Side-chain substitutions in a minibinder against RsfS

The target is the ribosomal silencing factor RsfS from Clostridia.

Target sequence: MDQKAIALAAAKALDAKRGKDIVVLKVDEMTVITDYMVIATGRSVPQVKALAENVEEELAKLDLFARRREGVNEGHWCILDYGDVMVHIFHEQDREYYQLERLWSNGTNEVEFESDGNETSAEE

Starting binder sequence: RSEKEEEEYLKKATANLVKFVKENGLSMKDYIKKYVPYFRTIYYKASGEDASDEEIEKIFLKIFEMQ

The two are predicted to dock like this:
Amino acid sequence: MDQKAIALAAAKALDAKRGKDIVVLKVDEMTVITDYMVIATGRSVPQVKALAENVEEELAKLDLFARRREGVNEGHWCILDYGDVMVHIFHEQDREYYQLERLWSNGTNEVEFESDGNETSAEE
Amino acid sequence: RSEKEEEEYLKKATANLVKFVKENGLSMKDYIKKYVPYFRTIYYKASGEDASDEEIEKIFLKIFEMQ
């Protein structure tokens, strides 16, 4: 499974649990850290934890497992490192405080994805 | 050799943050302490090793000061 498909699967998992402000960035030409960053926001500590757990659960169905988990129990800044894809889940106060995507977005590297919340016509 | 590669990786991985810290007159030590979760993840990617908060702060302060 290529890195873009992994990033989109993570974004879909975040969207399924009502993650907010989901952004997928292709960063392979900007940094050595990873190829894609997926960034999302939870409105509460429990939601941030639930978002992280759902990403792990959905990617596990694809035989994908995080190499490292950071901050999941605290629920303020969770990092799930899948190697070529890095998932960041912030509590909303921390999303605004850190503004991590500002360092990695250049206006042309955002990957489009179909959000179920925005594409409700398929469900009616 | 791998240690030099590890150091080079850490420098490249943090260059944007070092620039931001310098441009805004922020404390390197305080900034690293704030972002320990991110730096620990970077360190693991570089070394395959985990590290305590204090170790991360020391490692990345050295890396920041080289730049």
């Amino acid at each position: 499974m290529d890195q873009k498909a992994i990033a989109l699967a993570a974004a879909k998992a975040l969207d399924a649990k009502r993650g907010k402000d989901i952004v997928v960035l292709k960063v392979d030409e900007m940094t050595v850290i990873t190829d894609y960053m997926v960034i999302a926001t939870g409105r509460s500590v429990p939601q941030v934890k639930a978002l992280a757990e759902n990403v792990e659960e959905e990617l596990a169905k694809l035989d994908l497992f995080a190499r490292r988990r950071e901050g999941v129990n605290e629920g303020h800044w969770c990092i799930l490192d899948y190697g070529d894809v890095m998932v960041h889940i912030f509590h909303e106060q921390d999303r605004e405080y850190y503004q991590l995507e500002r360092l990695w977005s250049n206006g042309t590297n955002e990957v489009e994805f179909e959000s179920d919340g925005n594409e409700t016509s398929a469900e009616e | 050799r791998s240690e030099k590669e590890e150091e080079e990786y850490l420098k490249k991985a943090t260059a944007n943050l070092v620039k931001f810290v310098k441009e805004n007159g922020l404390s390197m030590k305080d900034y690293i302490k704030k972002y320990v979760p991110y730096f620990r993840t970077i360190y693991y990617k570089a070394s395959g090793e985990d590290a305590s908060d204090e170790e991360i702060e020391k490692i990345f302060l050295k890396i920041f000061e080289m730049q």

Every structure and every effect on binding described here comes from computation, not experiment.

The first variant carries K34L, in the binder's second helix. Lys34 rests against the target's Tyr97 and Tyr98, with a backbone hydrogen bond to the latter. Checked in silico, the substitution looks like a downgrade, and the starting design remains the incumbent. Leucine keeps only the packing against Tyr98, which suggests that a branched hydrocarbon cannot stand in for lysine's long, amine-tipped chain.

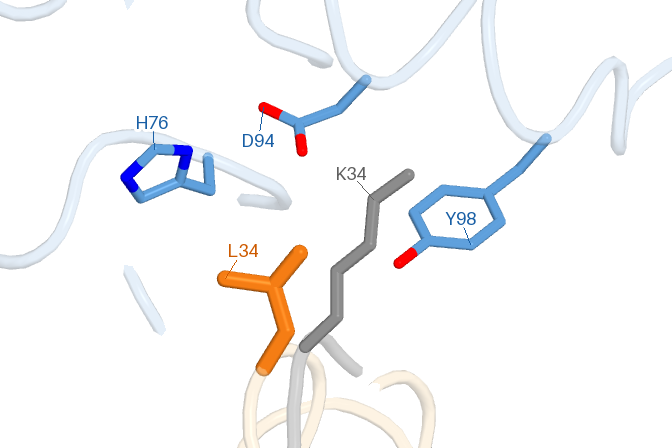
K34L near the target's His76, Asp94 and Tyr98, with the old binder overlaid on the new pose, the old side chain gray, the new one orange and target residues blue. Each close-up shows one of several predicted models, with close polar atoms joined by dashes; only those that persist from model to model count as bonds in the text.

Further along that helix, T41Y replaces a threonine that touches the target's Asp81 and Met86. Built from the incumbent, this variant is predicted to be much the weaker binder. Tyrosine keeps both neighbours, reaches the target's Arg68 and hydrogen-bonds to Asp81, while binder Tyr38 gains a hydrogen bond to target Trp104. These gains do not explain the result; the ring may simply be too bulky here.

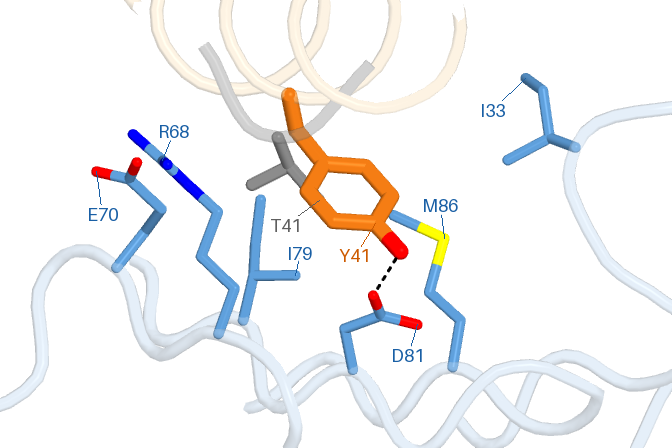
T41Y among the target's Ile33, Arg68, Glu70, Ile79, Asp81 and Met86.

T41V changes the same threonine, beside target Asp81 and Met86, by swapping its hydroxyl for a methyl group. If it is applied, predicted binding goes up sharply, and this variant becomes the incumbent. Valine keeps Asp81 and trades Met86 for the target's Glu70 and Ile79. A compact, nonpolar side chain probably suits these strands, where even the acidic residues offer carbon atoms to pack against.

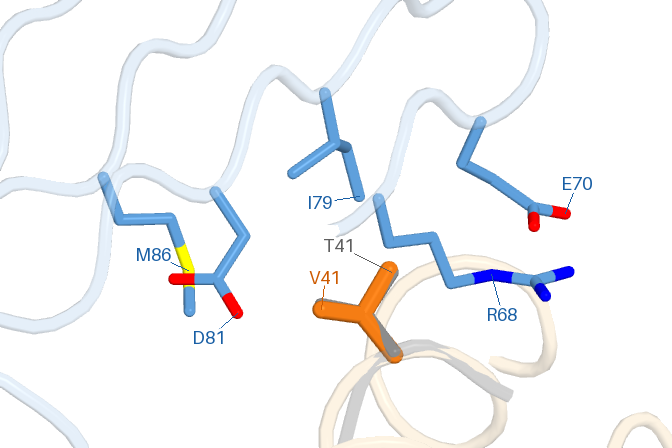
T41V with the target's Arg68, Glu70, Ile79, Asp81 and Met86.

K34M returns to binder Lys34, which in the new incumbent lies against target Tyr97 and Tyr98 and donates a hydrogen bond to the Tyr97 backbone. Modelled engagement of the target wanes greatly, so lysine stays. Methionine touches both tyrosines and makes a backbone hydrogen bond to Tyr98, but its side chain has no donor. With two hydrophobic replacements faring worse, the charged amine is likely what matters.

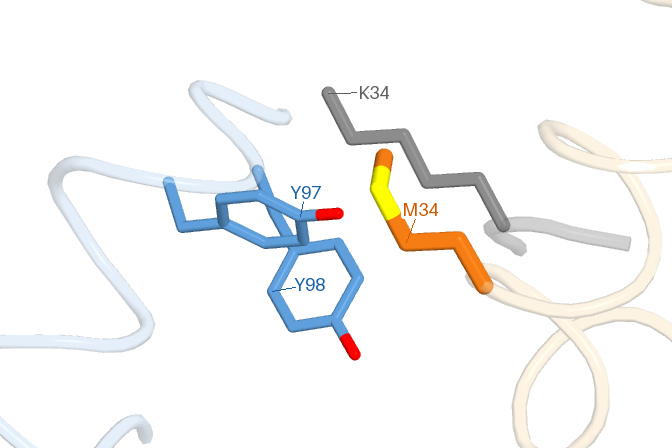
K34M beside the target's Tyr97 and Tyr98.

P37N replaces a proline in the second helix that contacts the target's Glu70 and Trp77. Under this variant, the interaction is predicted to be strongly disfavoured. Asparagine retains only Glu70, and the neighbouring binder Tyr38 loses target Met37 and Trp104 while gaining Ile79. The cost may lie in this wider rearrangement, though the contacts do not settle the cause.

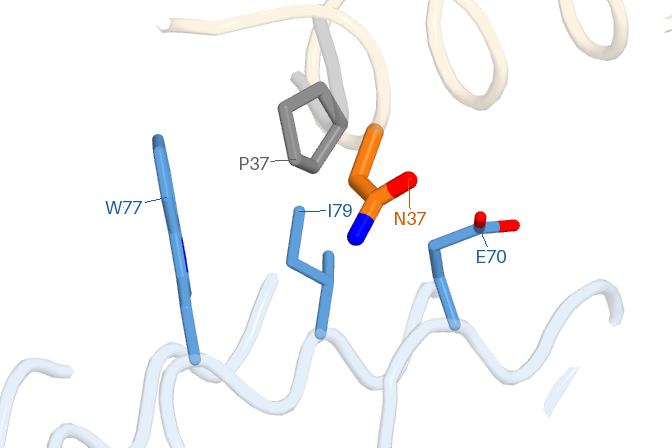
P37N with the target's Glu70, Trp77 and Ile79.

R40H alters an arginine that forms a salt bridge with target Glu70 while sitting near the like charge of target Arg68. In short, the substitution pushes computed binding far downward. Histidine touches Glu70, but the salt bridge is gone, as expected of a shorter, mostly neutral side chain. The attraction to Glu70 apparently outweighs any repulsion from Arg68.

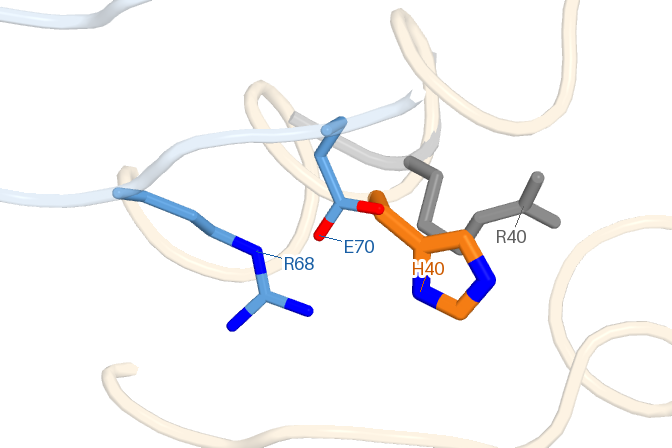
R40H beside the target's Arg68 and Glu70.

Y35H changes a tyrosine that nestles against the target's Trp77, Tyr98 and Leu103 and hydrogen-bonds to the Tyr98 backbone. In silico, it looks like a major downgrade. Histidine holds only Trp77, and binder Asn16 and Lys34 also lose hydrogen bonds to the target backbone. The smaller, more polar ring seems unable to span the distance from the strand bearing Trp77 to the helical residues beyond.

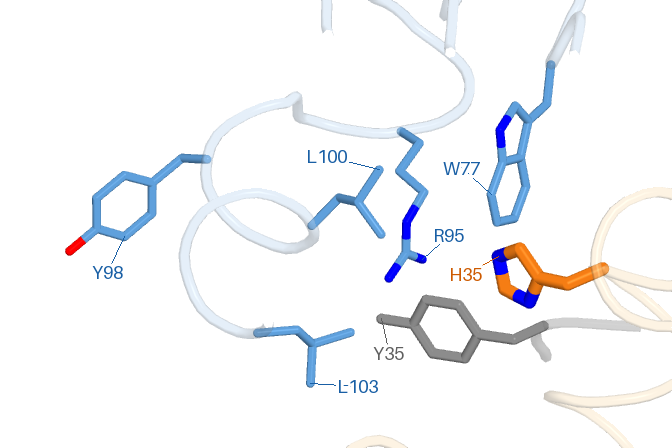
Y35H among the target's Trp77, Arg95, Tyr98, Leu100 and Leu103.

In the binder's first helix, L17F enlarges a leucine that touches target Trp104. Made from the incumbent, the variant is predicted to be neither stronger nor weaker, and leucine is kept. Phenylalanine reaches the target's Leu103 as well as Trp104. Either hydrophobic side chain appears adequate, and an added contact need not bring an advantage.

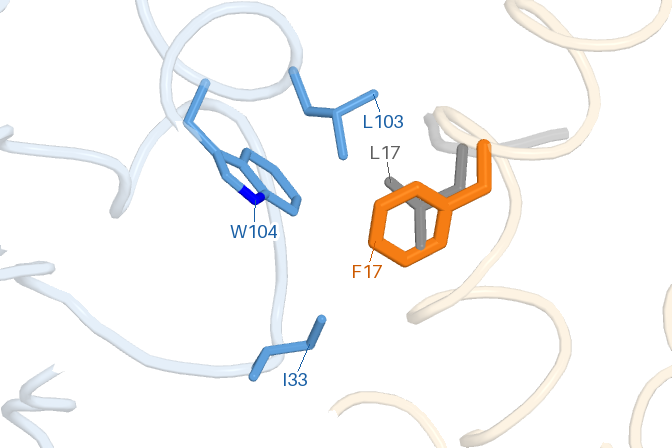
L17F near the target's Ile33, Leu103 and Trp104.

Y38F removes the hydroxyl from a second-helix tyrosine surrounded by the target's Met37, Trp77, Met86, His88 and Trp104. If this change is made, binding is expected to go up, and it joins T41V in the incumbent. Phenylalanine keeps all those neighbours and adds target Ile33 and Ile79. The pocket is largely nonpolar, so a plain ring probably settles in without the cost of stripping water from a hydroxyl.

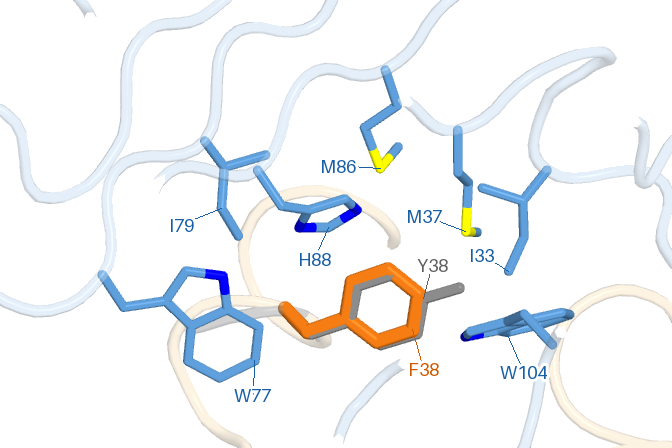
Y38F among the target's Ile33, Met37, Trp77, Ile79, Met86, His88 and Trp104.

A13L puts a larger side chain on the first helix, where alanine meets Ile33 in a target loop. Predicted engagement wanes, and alanine stays. Leucine touches both Val32 and Ile33 of that loop, but binder Tyr9 loses its contact with Val32. The extra bulk may displace a neighbour from a surface it already covers.

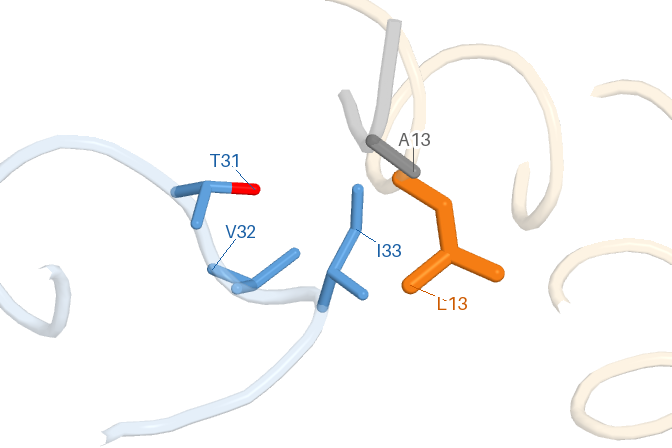
A13L beside the target's Thr31, Val32 and Ile33.

R40Y puts an aromatic ring in place of the binder arginine paired with target Glu70. Under this variant, the modelled interaction is heavily disfavoured. Like histidine, tyrosine lies against Glu70 without forming a salt bridge. Rings of different sizes giving the same outcome strengthen the inference that this position needs its positive charge.

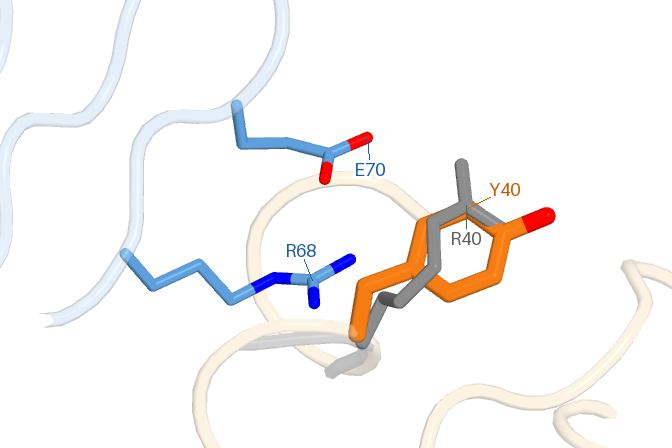
R40Y with the target's Arg68 and Glu70.

Y31F takes the hydroxyl off a second-helix tyrosine that only grazes target Leu103. Put simply, it pushes predicted binding upward, and it is carried forward with T41V and Y38F. Phenylalanine now sits against Leu103, and binder Ala13 gains a backbone hydrogen bond to target Thr31. The less polar ring is plausibly a better partner for leucine, although the new bond may contribute too.

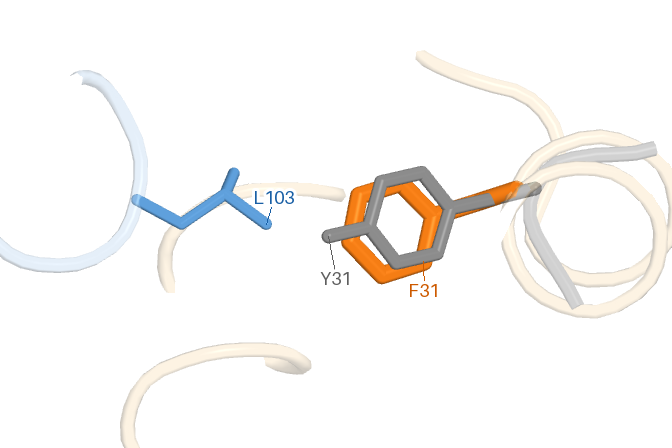
Y31F next to the target's Leu103.

P37D introduces an acid at binder Pro37, which in the current incumbent touches only target Trp77. Checked computationally, it looks like a wash, so proline remains. Aspartate gives up Trp77 and lies against target Glu70 despite their like charges. Asparagine also loses Trp77, in an earlier incumbent, yet fares far worse, so that contact alone cannot explain the outcomes here.

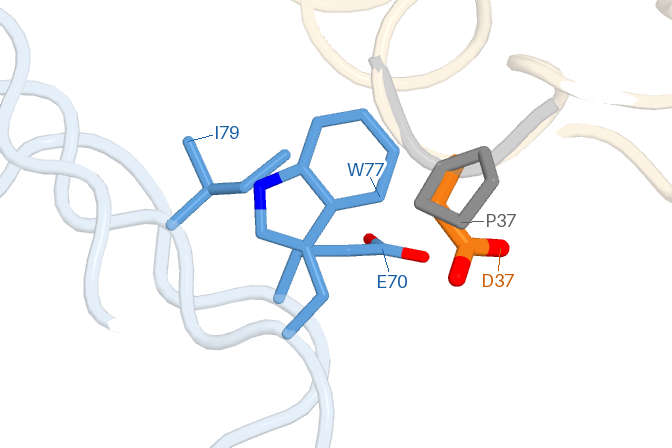
P37D near the target's Glu70, Trp77 and Ile79.

A13G strips the methyl group from binder Ala13, which touches target Ile33 and makes the backbone hydrogen bond to Thr31. Derived from the incumbent, this variant is computed to bind about equally well and is not adopted. Glycine preserves the hydrogen bond, while both it and binder Phe38 lose contact with Ile33. Taken with A13L, this suggests that smallness matters more here than the methyl contact.

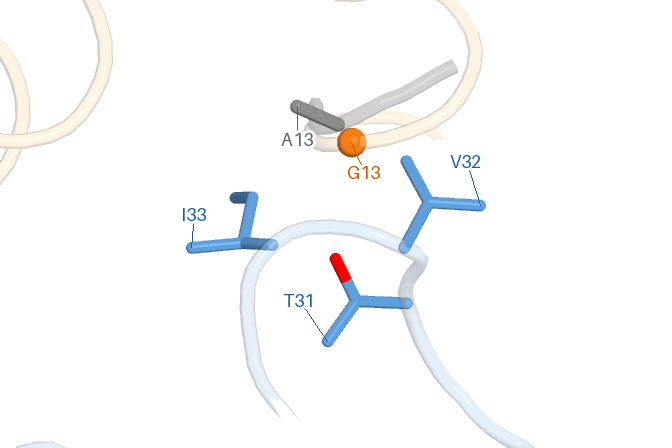
A13G with the target's Thr31, Val32 and Ile33.

D50E lengthens an aspartate in a binder loop that forms a salt bridge with target Arg68. If it is applied, predicted binding stays flat, and the incumbent keeps aspartate. Glutamate makes the same salt bridge. The loop and the flexible arginine can presumably absorb the extra length.

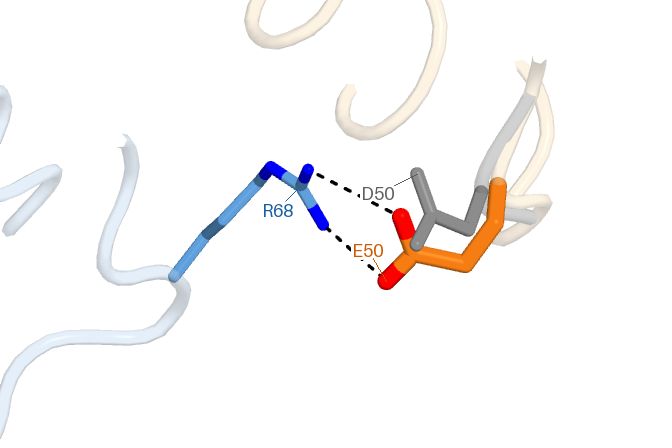
D50E beside the target's Arg68.

V41K places a positive charge where binder Val41 lies against the target's Glu70, Ile79 and Asp81. Engagement wanes in the model, so valine stays. Lysine forms a salt bridge with Asp81, but it leaves Glu70 and Ile79 and approaches the positive Arg68 of the target. Lost packing and repulsion probably outweigh the new ion pair, in keeping with a site that prefers something compact and nonpolar.

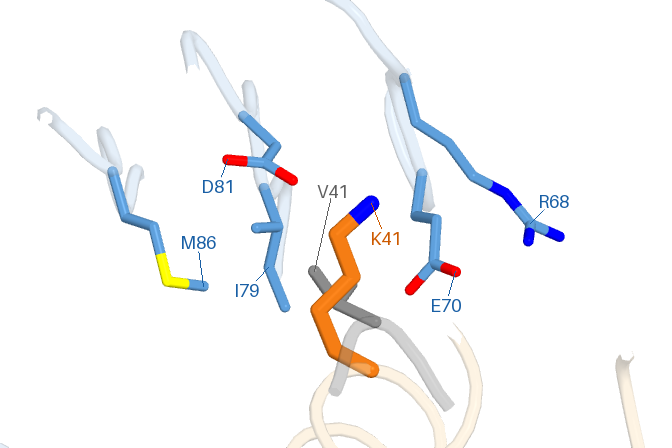
V41K among the target's Arg68, Glu70, Ile79, Asp81 and Met86.

The best design overall combines Y31F, Y38F and T41V. It is predicted to bind far better than the starting design, and its interface is modelled with confidence.

Final binder sequence: RSEKEEEEYLKKATANLVKFVKENGLSMKDFIKKYVPFFRVIYYKASGEDASDEEIEKIFLKIFEMQ

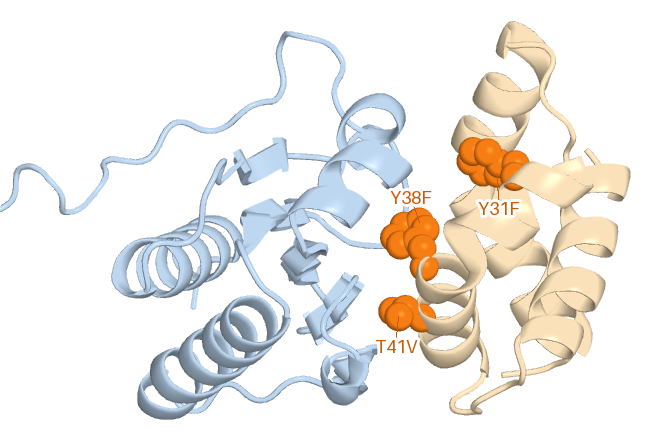
The whole final complex, with the target pale blue, the binder pale orange and the side chains that differ from the start as orange spheres.

Against RsfS, the predictions favour a binder whose second helix presents a closely fitted nonpolar face. Binder position 38 prefers phenylalanine in the pocket that includes the target's Met37, Trp77, Ile79 and Trp104. Position 41 prefers valine against target Ile79, and position 31 phenylalanine against target Leu103. Position 35 does best with tyrosine, which offers both a broad ring and a hydrogen bond to the target backbone.

Around that face, the predictions favour keeping binder Lys34 for the backbone of target Tyr97, and binder Arg40 for target Glu70. Either acid serves at position 50 opposite target Arg68. Binder Lys45 pairs with target Asp81 in the model, though no variant tests it. On the first helix, a small residue suits position 13, and leucine or phenylalanine suits position 17.

The changes to avoid, by these predictions, are a bulky ring or a positive charge at binder position 41, hydrophobic replacements for Lys34, neutral rings in place of Arg40, histidine at 35, asparagine at 37 and leucine at 13. A new hydrogen bond or salt bridge does not ensure better predicted binding when the side chain that supplies it fits its surroundings poorly.